# Editing an antibody Fv against bacterial acylphosphatase

Target, bacterial acylphosphatase: MAAIIARRFLISGRVQGVFFRWFAKERADSLSLKGWVCNLPDGKVEVWAEGEEDKIRELRSHLQQGPPEAYVTSVQETEEEPRRIYTNFSISHFYR

Starting Fv, numbered sequentially along each chain: VH: QVQLVQSGPEVKKPGASVKVSCKASGYTFTNYYMSWVRQAPGQGLEWLGWINPSSGRTNYAQKFQGRVTMTTDTSTSTASMELRSLRSDDTAVYYCARNNYYSSGSGDSNYEGGFAPWGQGTLVTVSS VL: DIQMTQSPVSLSASVGDRVTITCRASQSVDDDLNWYQQKPGRAPKLLIYYAYKLHTGGPSRFSGRGSETEFSLTISSLQPEDFATYYCQQDLSPSLTFGQGTKLEIK

This is the structural model for those sequences.
Amino acid sequence: MAAIIARRFLISGRVQGVFFRWFAKERADSLSLKGWVCNLPDGKVEVWAEGEEDKIRELRSHLQQGPPEAYVTSVQETEEEPRRIYTNFSISHFYR
Amino acid sequence: QVQLVQSGPEVKKPGASVKVSCKASGYTFTNYYMSWVRQAPGQGLEWLGWINPSSGRTNYAQKFQGRVTMTTDTSTSTASMELRSLRSDDTAVYYCARNNYYSSGSGDSNYEGGFAPWGQGTLVTVSS
Amino acid sequence: DIQMTQSPVSLSASVGDRVTITCRASQSVDDDLNWYQQKPGRAPKLLIYYAYKLHTGGPSRFSGRGSETEFSLTISSLQPEDFATYYCQQDLSPSLTFGQGTKLEIK
Repeated sequence: MAAIIARRFLISGRVQGVFFRWFAKERADSLSLKGWVCNLPDGKVEVWAEGEEDKIRELRSHLQQGPPEAYVTSVQETEEEPRRIYTNFSISHFYR
Repeated sequence: QVQLVQSGPEVKKPGASVKVSCKASGYTFTNYYMSWVRQAPGQGLEWLGWINPSSGRTNYAQKFQGRVTMTTDTSTSTASMELRSLRSDDTAVYYCARNNYYSSGSGDSNYEGGFAPWGQGTLVTVSS
Repeated sequence: DIQMTQSPVSLSASVGDRVTITCRASQSVDDDLNWYQQKPGRAPKLLIYYAYKLHTGGPSRFSGRGSETEFSLTISSLQPEDFATYYCQQDLSPSLTFGQGTKLEIK
């Protein structure tokens, strides 16, 4: 039984206005991951993902590549504790 | 002054093709996506696809896959849309519209959404 | 594709009225929702982008609200030039979609 882990990704580059949030949701859904993606006011994209470790590694690889219209310069990854409150992967509004 | 000027009206028979052109001026052509939108008489707006002039990449609405081709000529700042195998229900005004997305790879945070400006429209009439 | 459904399809109102038009998305589009105004025989004009931002030069009586799946366009005091058809449009997905339109007519 694979353990459920959580990761936070902070994605930099030309990553807003290029359908990145849609891309992240499609990839996370196909991997049965839960969490969210949002655009940040500073132009970055943030992802929270919970699920099996191998699926999160696949998501990380997709986020590093980005959708065809994007240019990703970095992906910062932070270990987090699973919140276990998410039922799907959603595109979320940024809250200040 | 940002402008999009389209080619003139077309009358076609079913089964033919049409190519509508859209000449851009007043901005850096390759920095913004271009969308094509049509409107049949008395009907709403229907998106056909977009093209990224900097890469030539396109995305077409599923309804038009296989029938539409979008191209750009960066030397003339001109976008073109060709619709093939015309039917009578393809009769519409066809618009080009600039996506206010900034397609530069510089990481510039000065971007807007939505379509502006729009071309004046090109009436394409398909009748036997 | 993300379906955009506008309500009402048409309405009649008088100059000076406060008018609200709604747009519902079949799934979340975040704030990536735009509003256009179109008068007969003319190209659409961008009015609102990112759900709430007024396009440069647009009249301040227009405002947008909403996020995710539920959006509205409000005209605080209707002017004669505001009688037009209004369209919402999402640009979150690479397959962009428009609502079916709301026709605003003089009463």

All structures and outcomes here are computed predictions, with no experimental measurements behind them.

## Heavy-chain W50Y, light-chain S93V

With W50Y in CDR-H2 and S93V in CDR-L3, the Fv is predicted to bind far worse than its parent, the starting design. Heavy-chain Trp50 originally rests against target Phe19 and Glu69, and light-chain Ser93 against target Trp22. The variant cannot be placed reliably, so contacts cannot explain the drop.

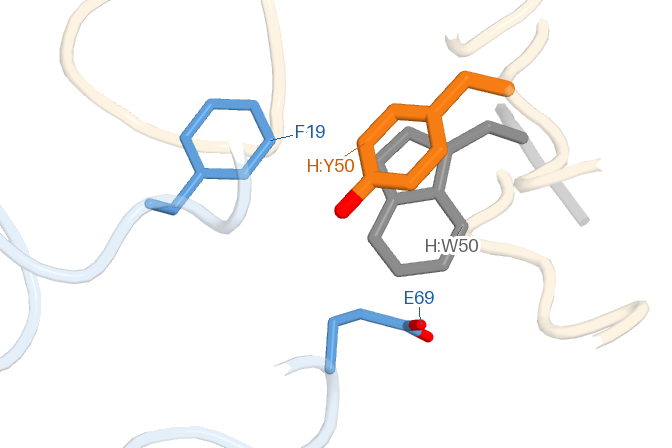
Heavy-chain W50Y beside target Phe19 and Glu69, with the old side chain gray, the new one orange and target residues blue. Each close-up shows one of several predicted models, with close polar atoms joined by dashes; the text counts only contacts that most of the models share.

## Heavy-chain Y101K, light-chain D31P

Pairing Y101K in CDR-H3 with D31P in CDR-L1 sends computed binding down. Heavy-chain position 101 gives up packing against target Phe19 and brings a positive charge near target Arg21. Light-chain Pro31 still meets target His93 but lacks aspartate's hydrogen bond. The pose shifts, and light-chain Asp30 loses target Arg21 and Ile91. Either edit could be responsible.

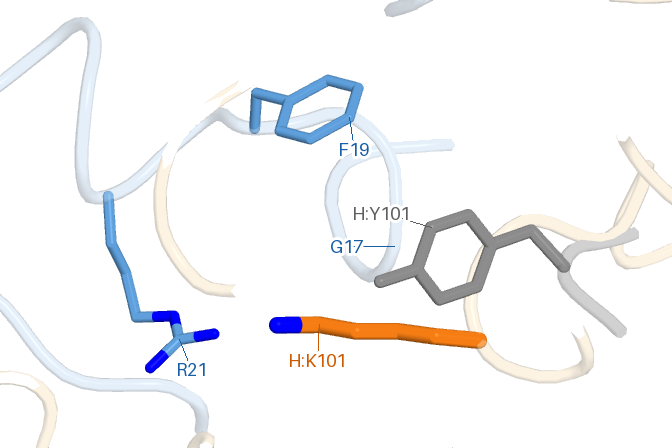
Heavy-chain Y101K with target Gly17, Phe19 and Arg21.

## Heavy-chain Y111F, light-chain D30T and L96E

The Y111F, D30T and L96E variant underperforms badly in silico. Without its hydroxyl, heavy-chain residue 111 in CDR-H3 leaves target Gln16. Light-chain Thr30 keeps target Ile91 but, being neutral, forfeits the salt bridge to target Arg21. Light-chain Glu96 only grazes target Phe19, a ring that probably suits leucine better than a carboxylate.

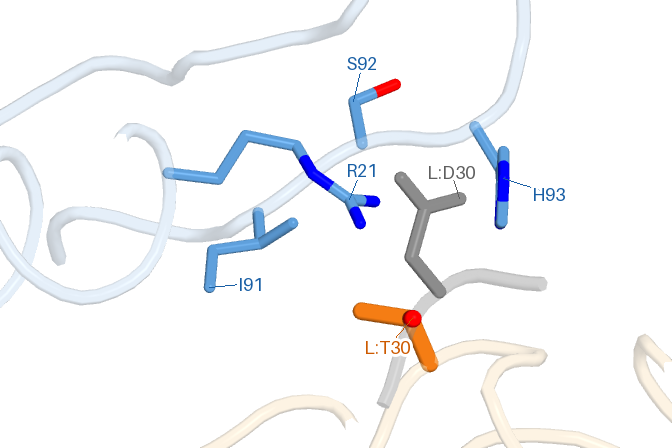
Light-chain D30T with target Arg21, Ile91 and His93.

## Heavy-chain Y102Q and S103T

Y102Q and S103T in CDR-H3 leave computed binding about level, and the parent stays. Both original residues just brush target Arg14. Heavy-chain Gln102 now skims target Gln16, while Thr103, a methyl group larger than serine, settles against target Arg14 for no evident net benefit.

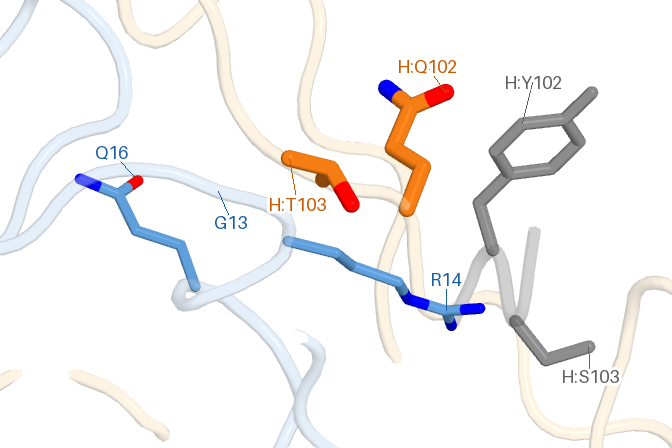
Heavy-chain Y102Q and S103T near target Arg14 and Gln16, with the old binder overlaid on the new pose.

## Heavy-chain R57F, light-chain S93M

R57F in CDR-H2 plus S93M is predicted to bind much worse. Heavy-chain Phe57 lies against target Pro68 and Glu69 but cannot replace arginine's salt bridge to that glutamate, a plausible cost. Light-chain Met93 keeps target Trp22. The shifted pose gains hydrogen bonds elsewhere, but heavy-chain Tyr33 loses its own to target Glu69, and light-chain Ile2 and Gln27 leave target Trp22.

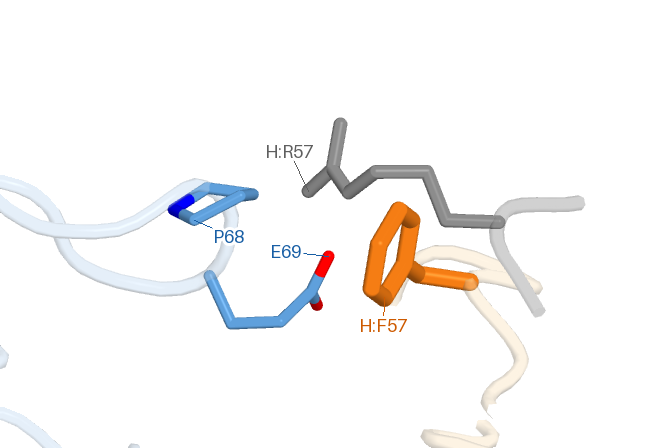
Heavy-chain R57F with target Pro68 and Glu69.

## Heavy-chain S104K, light-chain D32E

After S104K in CDR-H3 and D32E in CDR-L1, computed binding goes down. Heavy-chain position 104 has no stable target contact before or after. The longer light-chain Glu32 retains the salt bridge to target Arg21 and adds packing, while heavy-chain Ser109 gains a hydrogen bond to the target Pro41 backbone. These contacts do not explain the decline.

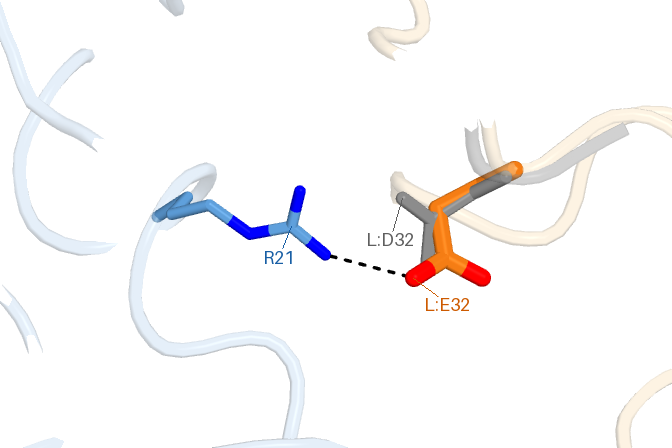
Light-chain D32E with target Arg21.

## Light-chain D31P and P94V

D31P with P94V in CDR-L3 underperforms by a wide margin in silico. Light-chain Val94 contacts target Phe19 and Trp22 as proline does, but light-chain Pro31 drops the hydrogen bond to target His93. Again the pose moves and light-chain Asp30 loses target Arg21 and Ile91. The repetition suggests that proline at 31 disturbs CDR-L1, though neither trial isolates it.

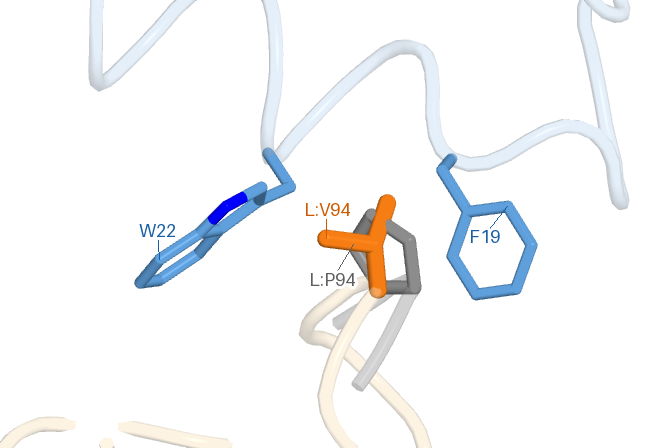
Light-chain P94V with target Phe19 and Trp22.

## Heavy-chain Y102F and Y111H, light-chain L96V

Together, Y102F, Y111H and L96V are predicted to bind worse. Heavy-chain residue 102 trades a faint touch on target Arg14 for packing along target Gly17, Val18 and Phe19. However, heavy-chain His111 scarcely reaches target Gln16, and light-chain Val96 loses target Phe19. Shrinking these side chains may outweigh the new packing.

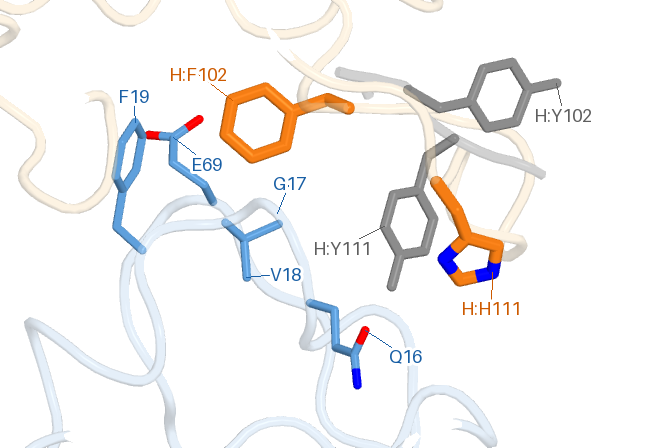
Heavy-chain Y102F and Y111H with target Gln16, Gly17, Val18 and Phe19.

## Heavy-chain N99D and S103L

N99D and S103L in CDR-H3 bring computed binding down. Neither residue at heavy-chain 99 holds a target contact, and Leu103, like serine, only brushes target Arg14. Heavy-chain Tyr101 even gains packing against target Gln16, so the contacts offer no clear cause.

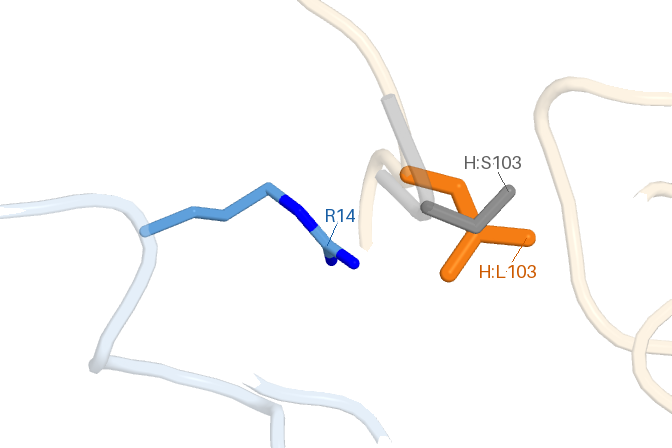
Heavy-chain S103L with target Arg14.

## Heavy-chain Y101R and S103A

The Y101R and S103A variant outperforms the parent in silico, and both edits carry forward. Heavy-chain residue 101 moves from target Phe19 to Gly17. Heavy-chain Ala103 makes a backbone hydrogen bond to target Arg14, which serine hardly reaches, and light-chain Asp30 gains a hydrogen bond to target His93.

Like the earlier lysine, heavy-chain Arg101 sits near target Arg21, so that like charge can be tolerated. A better-seated CDR-H3 may explain the gain, but neither edit can take sole credit.

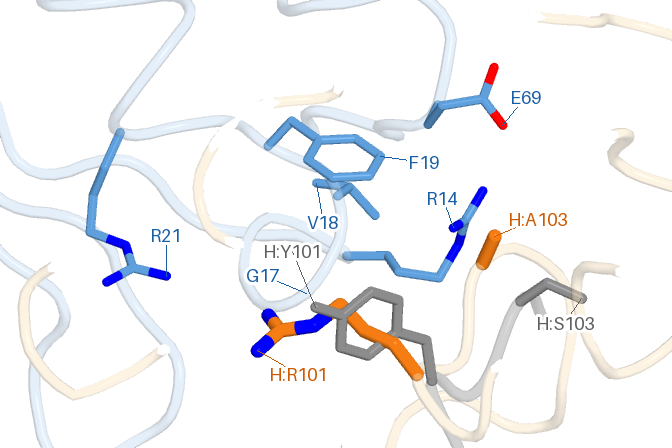
Heavy-chain Y101R and S103A with target Arg14, Gly17, Phe19 and Arg21.

## Heavy-chain R57G and A103S, light-chain S93D

With R57G, A103S and S93D, computed binding goes down sharply from the new parent. Glycine at heavy-chain 57 removes the salt bridge to target Glu69, along with packing against target Pro68 and a hydrogen bond to its backbone. Heavy-chain Ser103 loses the hydrogen bond to target Arg14. Light-chain Asp93 stays on target Trp22, putting a charge beside a largely nonpolar ring.

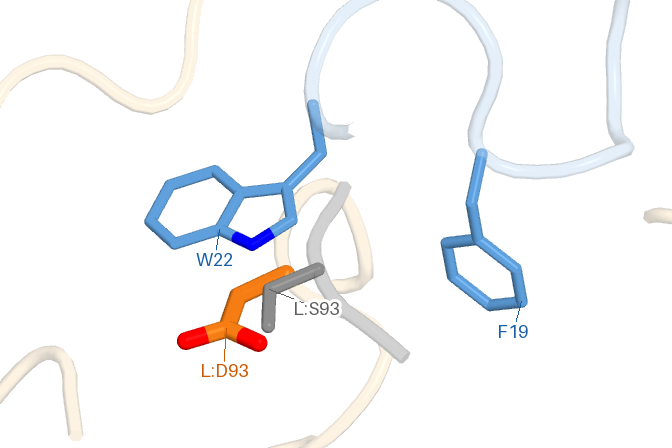
Light-chain S93D with target Phe19 and Trp22.

## Heavy-chain S109A, light-chain D91E and L96F

Combining S109A in CDR-H3 with D91E and L96F in CDR-L3 gives an Fv that is predicted to bind better, and it becomes the parent. Light-chain Leu96 only grazes target Phe19 in the outgoing parent, whereas the larger Phe96 packs against it, plausibly a favorable aromatic pairing. Light-chain residue 91 remains at the edge of that ring, and heavy-chain Ala109 newly brushes target Gln16 and Gly43.

Heavy-chain Arg101 now hydrogen-bonds to the target Gly17 backbone and clears target Arg21, although heavy-chain Tyr33 loses target Phe19. Some of the benefit may therefore be indirect.

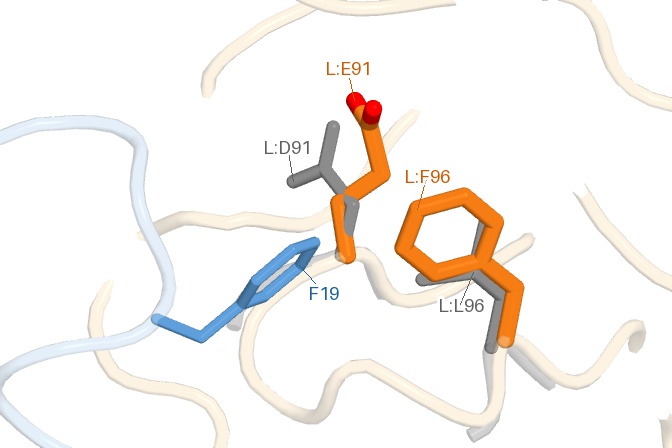
Light-chain L96F and D91E with target Phe19.

## Heavy-chain R101Y, A103F and A109S

R101Y, A103F and A109S together underperform heavily in silico. Heavy-chain Tyr101 hydrogen-bonds to target Gln16 but gives up arginine's bond to target Gly17 and its packing against Phe19. Bulky heavy-chain Phe103 reaches target Asp42 and Gly43 instead of skimming Arg14, and heavy-chain Ser109 falls out of contact. The pose shifts and heavy-chain Tyr111 leaves target Gly17, suggesting that the new contacts compromise the loop's fit.

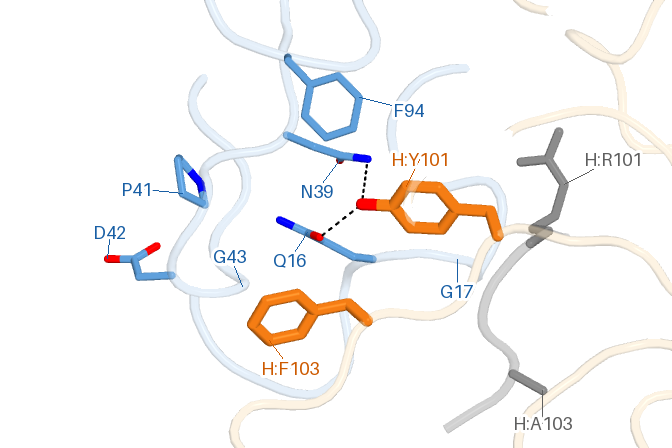
Heavy-chain R101Y and A103F near target Gln16, Gly17, Asp42 and Gly43, with the old binder overlaid on the new pose.

## Heavy-chain R57W, light-chain D30P

R57W and D30P drive computed binding far down. Heavy-chain Trp57 covers target Pro68 and Glu69 without the salt bridge. Light-chain Pro30 keeps target Ile91 but loses the Arg21 salt bridge and His93 contacts. Heavy-chain Trp50 also leaves target Glu69, and heavy-chain Arg101 loses its hydrogen bond. Nonpolar packing seems a poor substitute for these charge pairs.

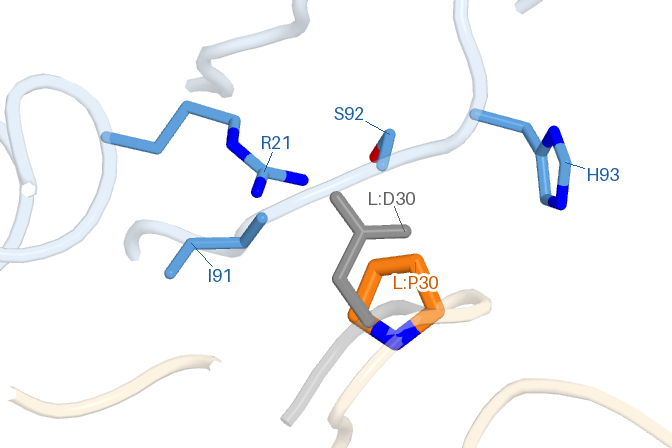
Light-chain D30P with target Arg21, Ile91 and His93.

## Heavy-chain R57L, light-chain P94Y

The R57L and P94Y variant is predicted to bind far worse. Leucine removes the heavy-chain charge facing target Glu69, while tyrosine replaces the compact light-chain proline against target Phe19 and Trp22. No trustworthy pose emerges, leaving the new contacts unknown.

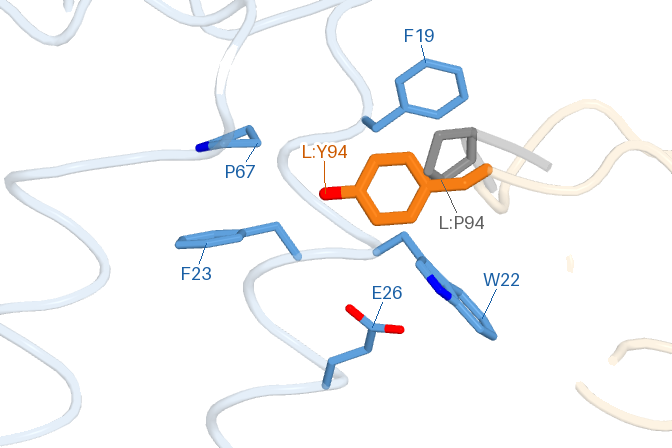
Light-chain P94Y with target Phe19, Trp22 and their neighbors.

## Heavy-chain A109N, light-chain Q27L and Y52W

With A109N, Q27L and Y52W, the Fv roughly matches the parent in silico, and the edits are not kept. Heavy-chain Asn109 brushes target Gln16 and Gly43 as alanine does. Light-chain Leu27 in CDR-L1 preserves packing against target Trp22, and light-chain position 52 in CDR-L2 still has no lasting contact. These sites appear fairly tolerant.

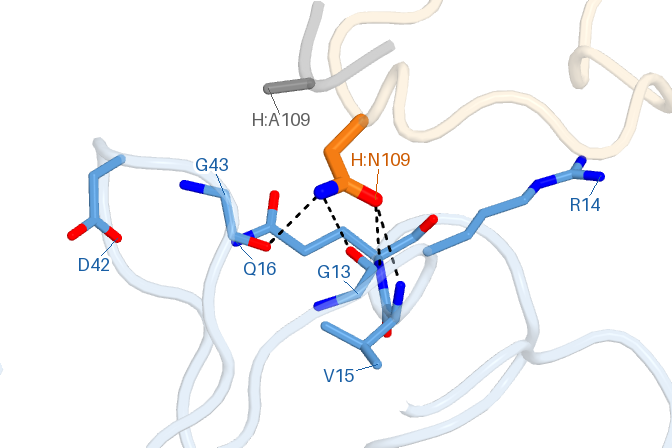
Heavy-chain A109N with target Gln16, Gly43 and their neighbors.

## Light-chain L92I, P94F and F96I

After L92I, P94F and F96I in CDR-L3, computed binding goes down steeply. Light-chain Ile92, branched closer to the backbone than leucine, keeps target Ile91 but loses Arg21 and Trp22. Light-chain Phe94 retains target Phe19 and Trp22, whereas light-chain Ile96 loses target Phe19. Heavy-chain Trp50 also leaves target Glu69. All the replacements are hydrophobic, so shape probably matters here.

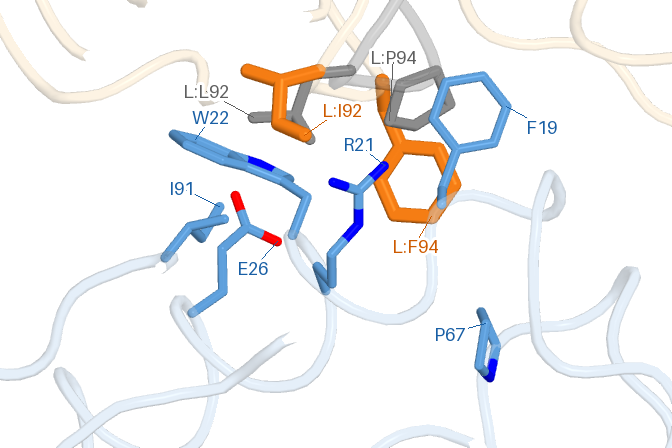
Light-chain L92I and P94F with target Phe19, Arg21, Trp22 and Ile91.

## Heavy-chain W50I and R57M, light-chain P94N

The W50I, R57M and P94N variant underperforms severely in silico. It removes the heavy-chain ring against target Phe19 and Glu69, the charge paired with that glutamate, and the rigid light-chain proline against target Phe19 and Trp22. Its placement is too uncertain to show what replaces those contacts.

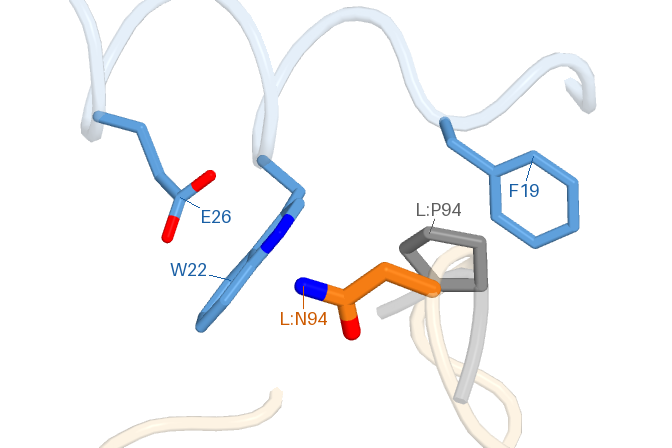
Light-chain P94N near target Phe19, Trp22 and Glu26, with the variant overlaid on the parent's pose.

## The resulting design

The best design overall carries heavy-chain Y101R, S103A and S109A with light-chain D91E and L96F. It is predicted to bind better than the start, with moderate confidence in the modelled interface.

Final Fv: VH: QVQLVQSGPEVKKPGASVKVSCKASGYTFTNYYMSWVRQAPGQGLEWLGWINPSSGRTNYAQKFQGRVTMTTDTSTSTASMELRSLRSDDTAVYYCARNNRYASGSGDANYEGGFAPWGQGTLVTVSS VL: DIQMTQSPVSLSASVGDRVTITCRASQSVDDDLNWYQQKPGRAPKLLIYYAYKLHTGGPSRFSGRGSETEFSLTISSLQPEDFATYYCQQELSPSFTFGQGTKLEIK

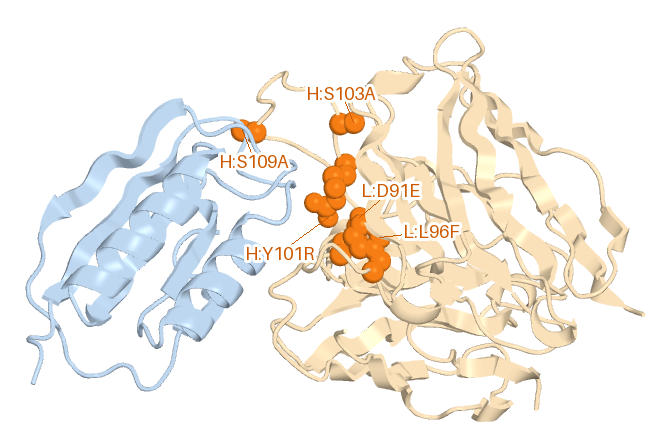
The final complex, with the target pale blue, the binder pale orange and side chains changed from the start as orange spheres.

## What this target wants from a binder

Every trial combines edits, so preferences at single positions are inferences.

The predictions favor complementary charges. Target Glu69 pairs with heavy-chain Arg57, supported by hydrogen bonds from heavy-chain Tyr33 and Asn52. Target Arg21 pairs with light-chain Asp30 and Asp32.

They also favor closely fitting, mostly nonpolar side chains around the target's aromatic rings: heavy-chain Trp50 and light-chain Pro94 and Phe96 at target Phe19, and light-chain Leu92, Ser93 and Pro94 at target Trp22. In CDR-H3, the preferred combination has Arg101 bonding to the target Gly17 backbone, small alanines at 103 and 109, and heavy-chain Tyr111 against target Gln16.

The predictions argue against neutral residues at heavy-chain 57 or light-chain 30, proline at light-chain 30 or 31, and valine, isoleucine or glutamate at light-chain 96. Heavy-chain Trp50 and light-chain Ser93 and Pro94 look best left alone, since every variant that changes one is predicted to bind far worse.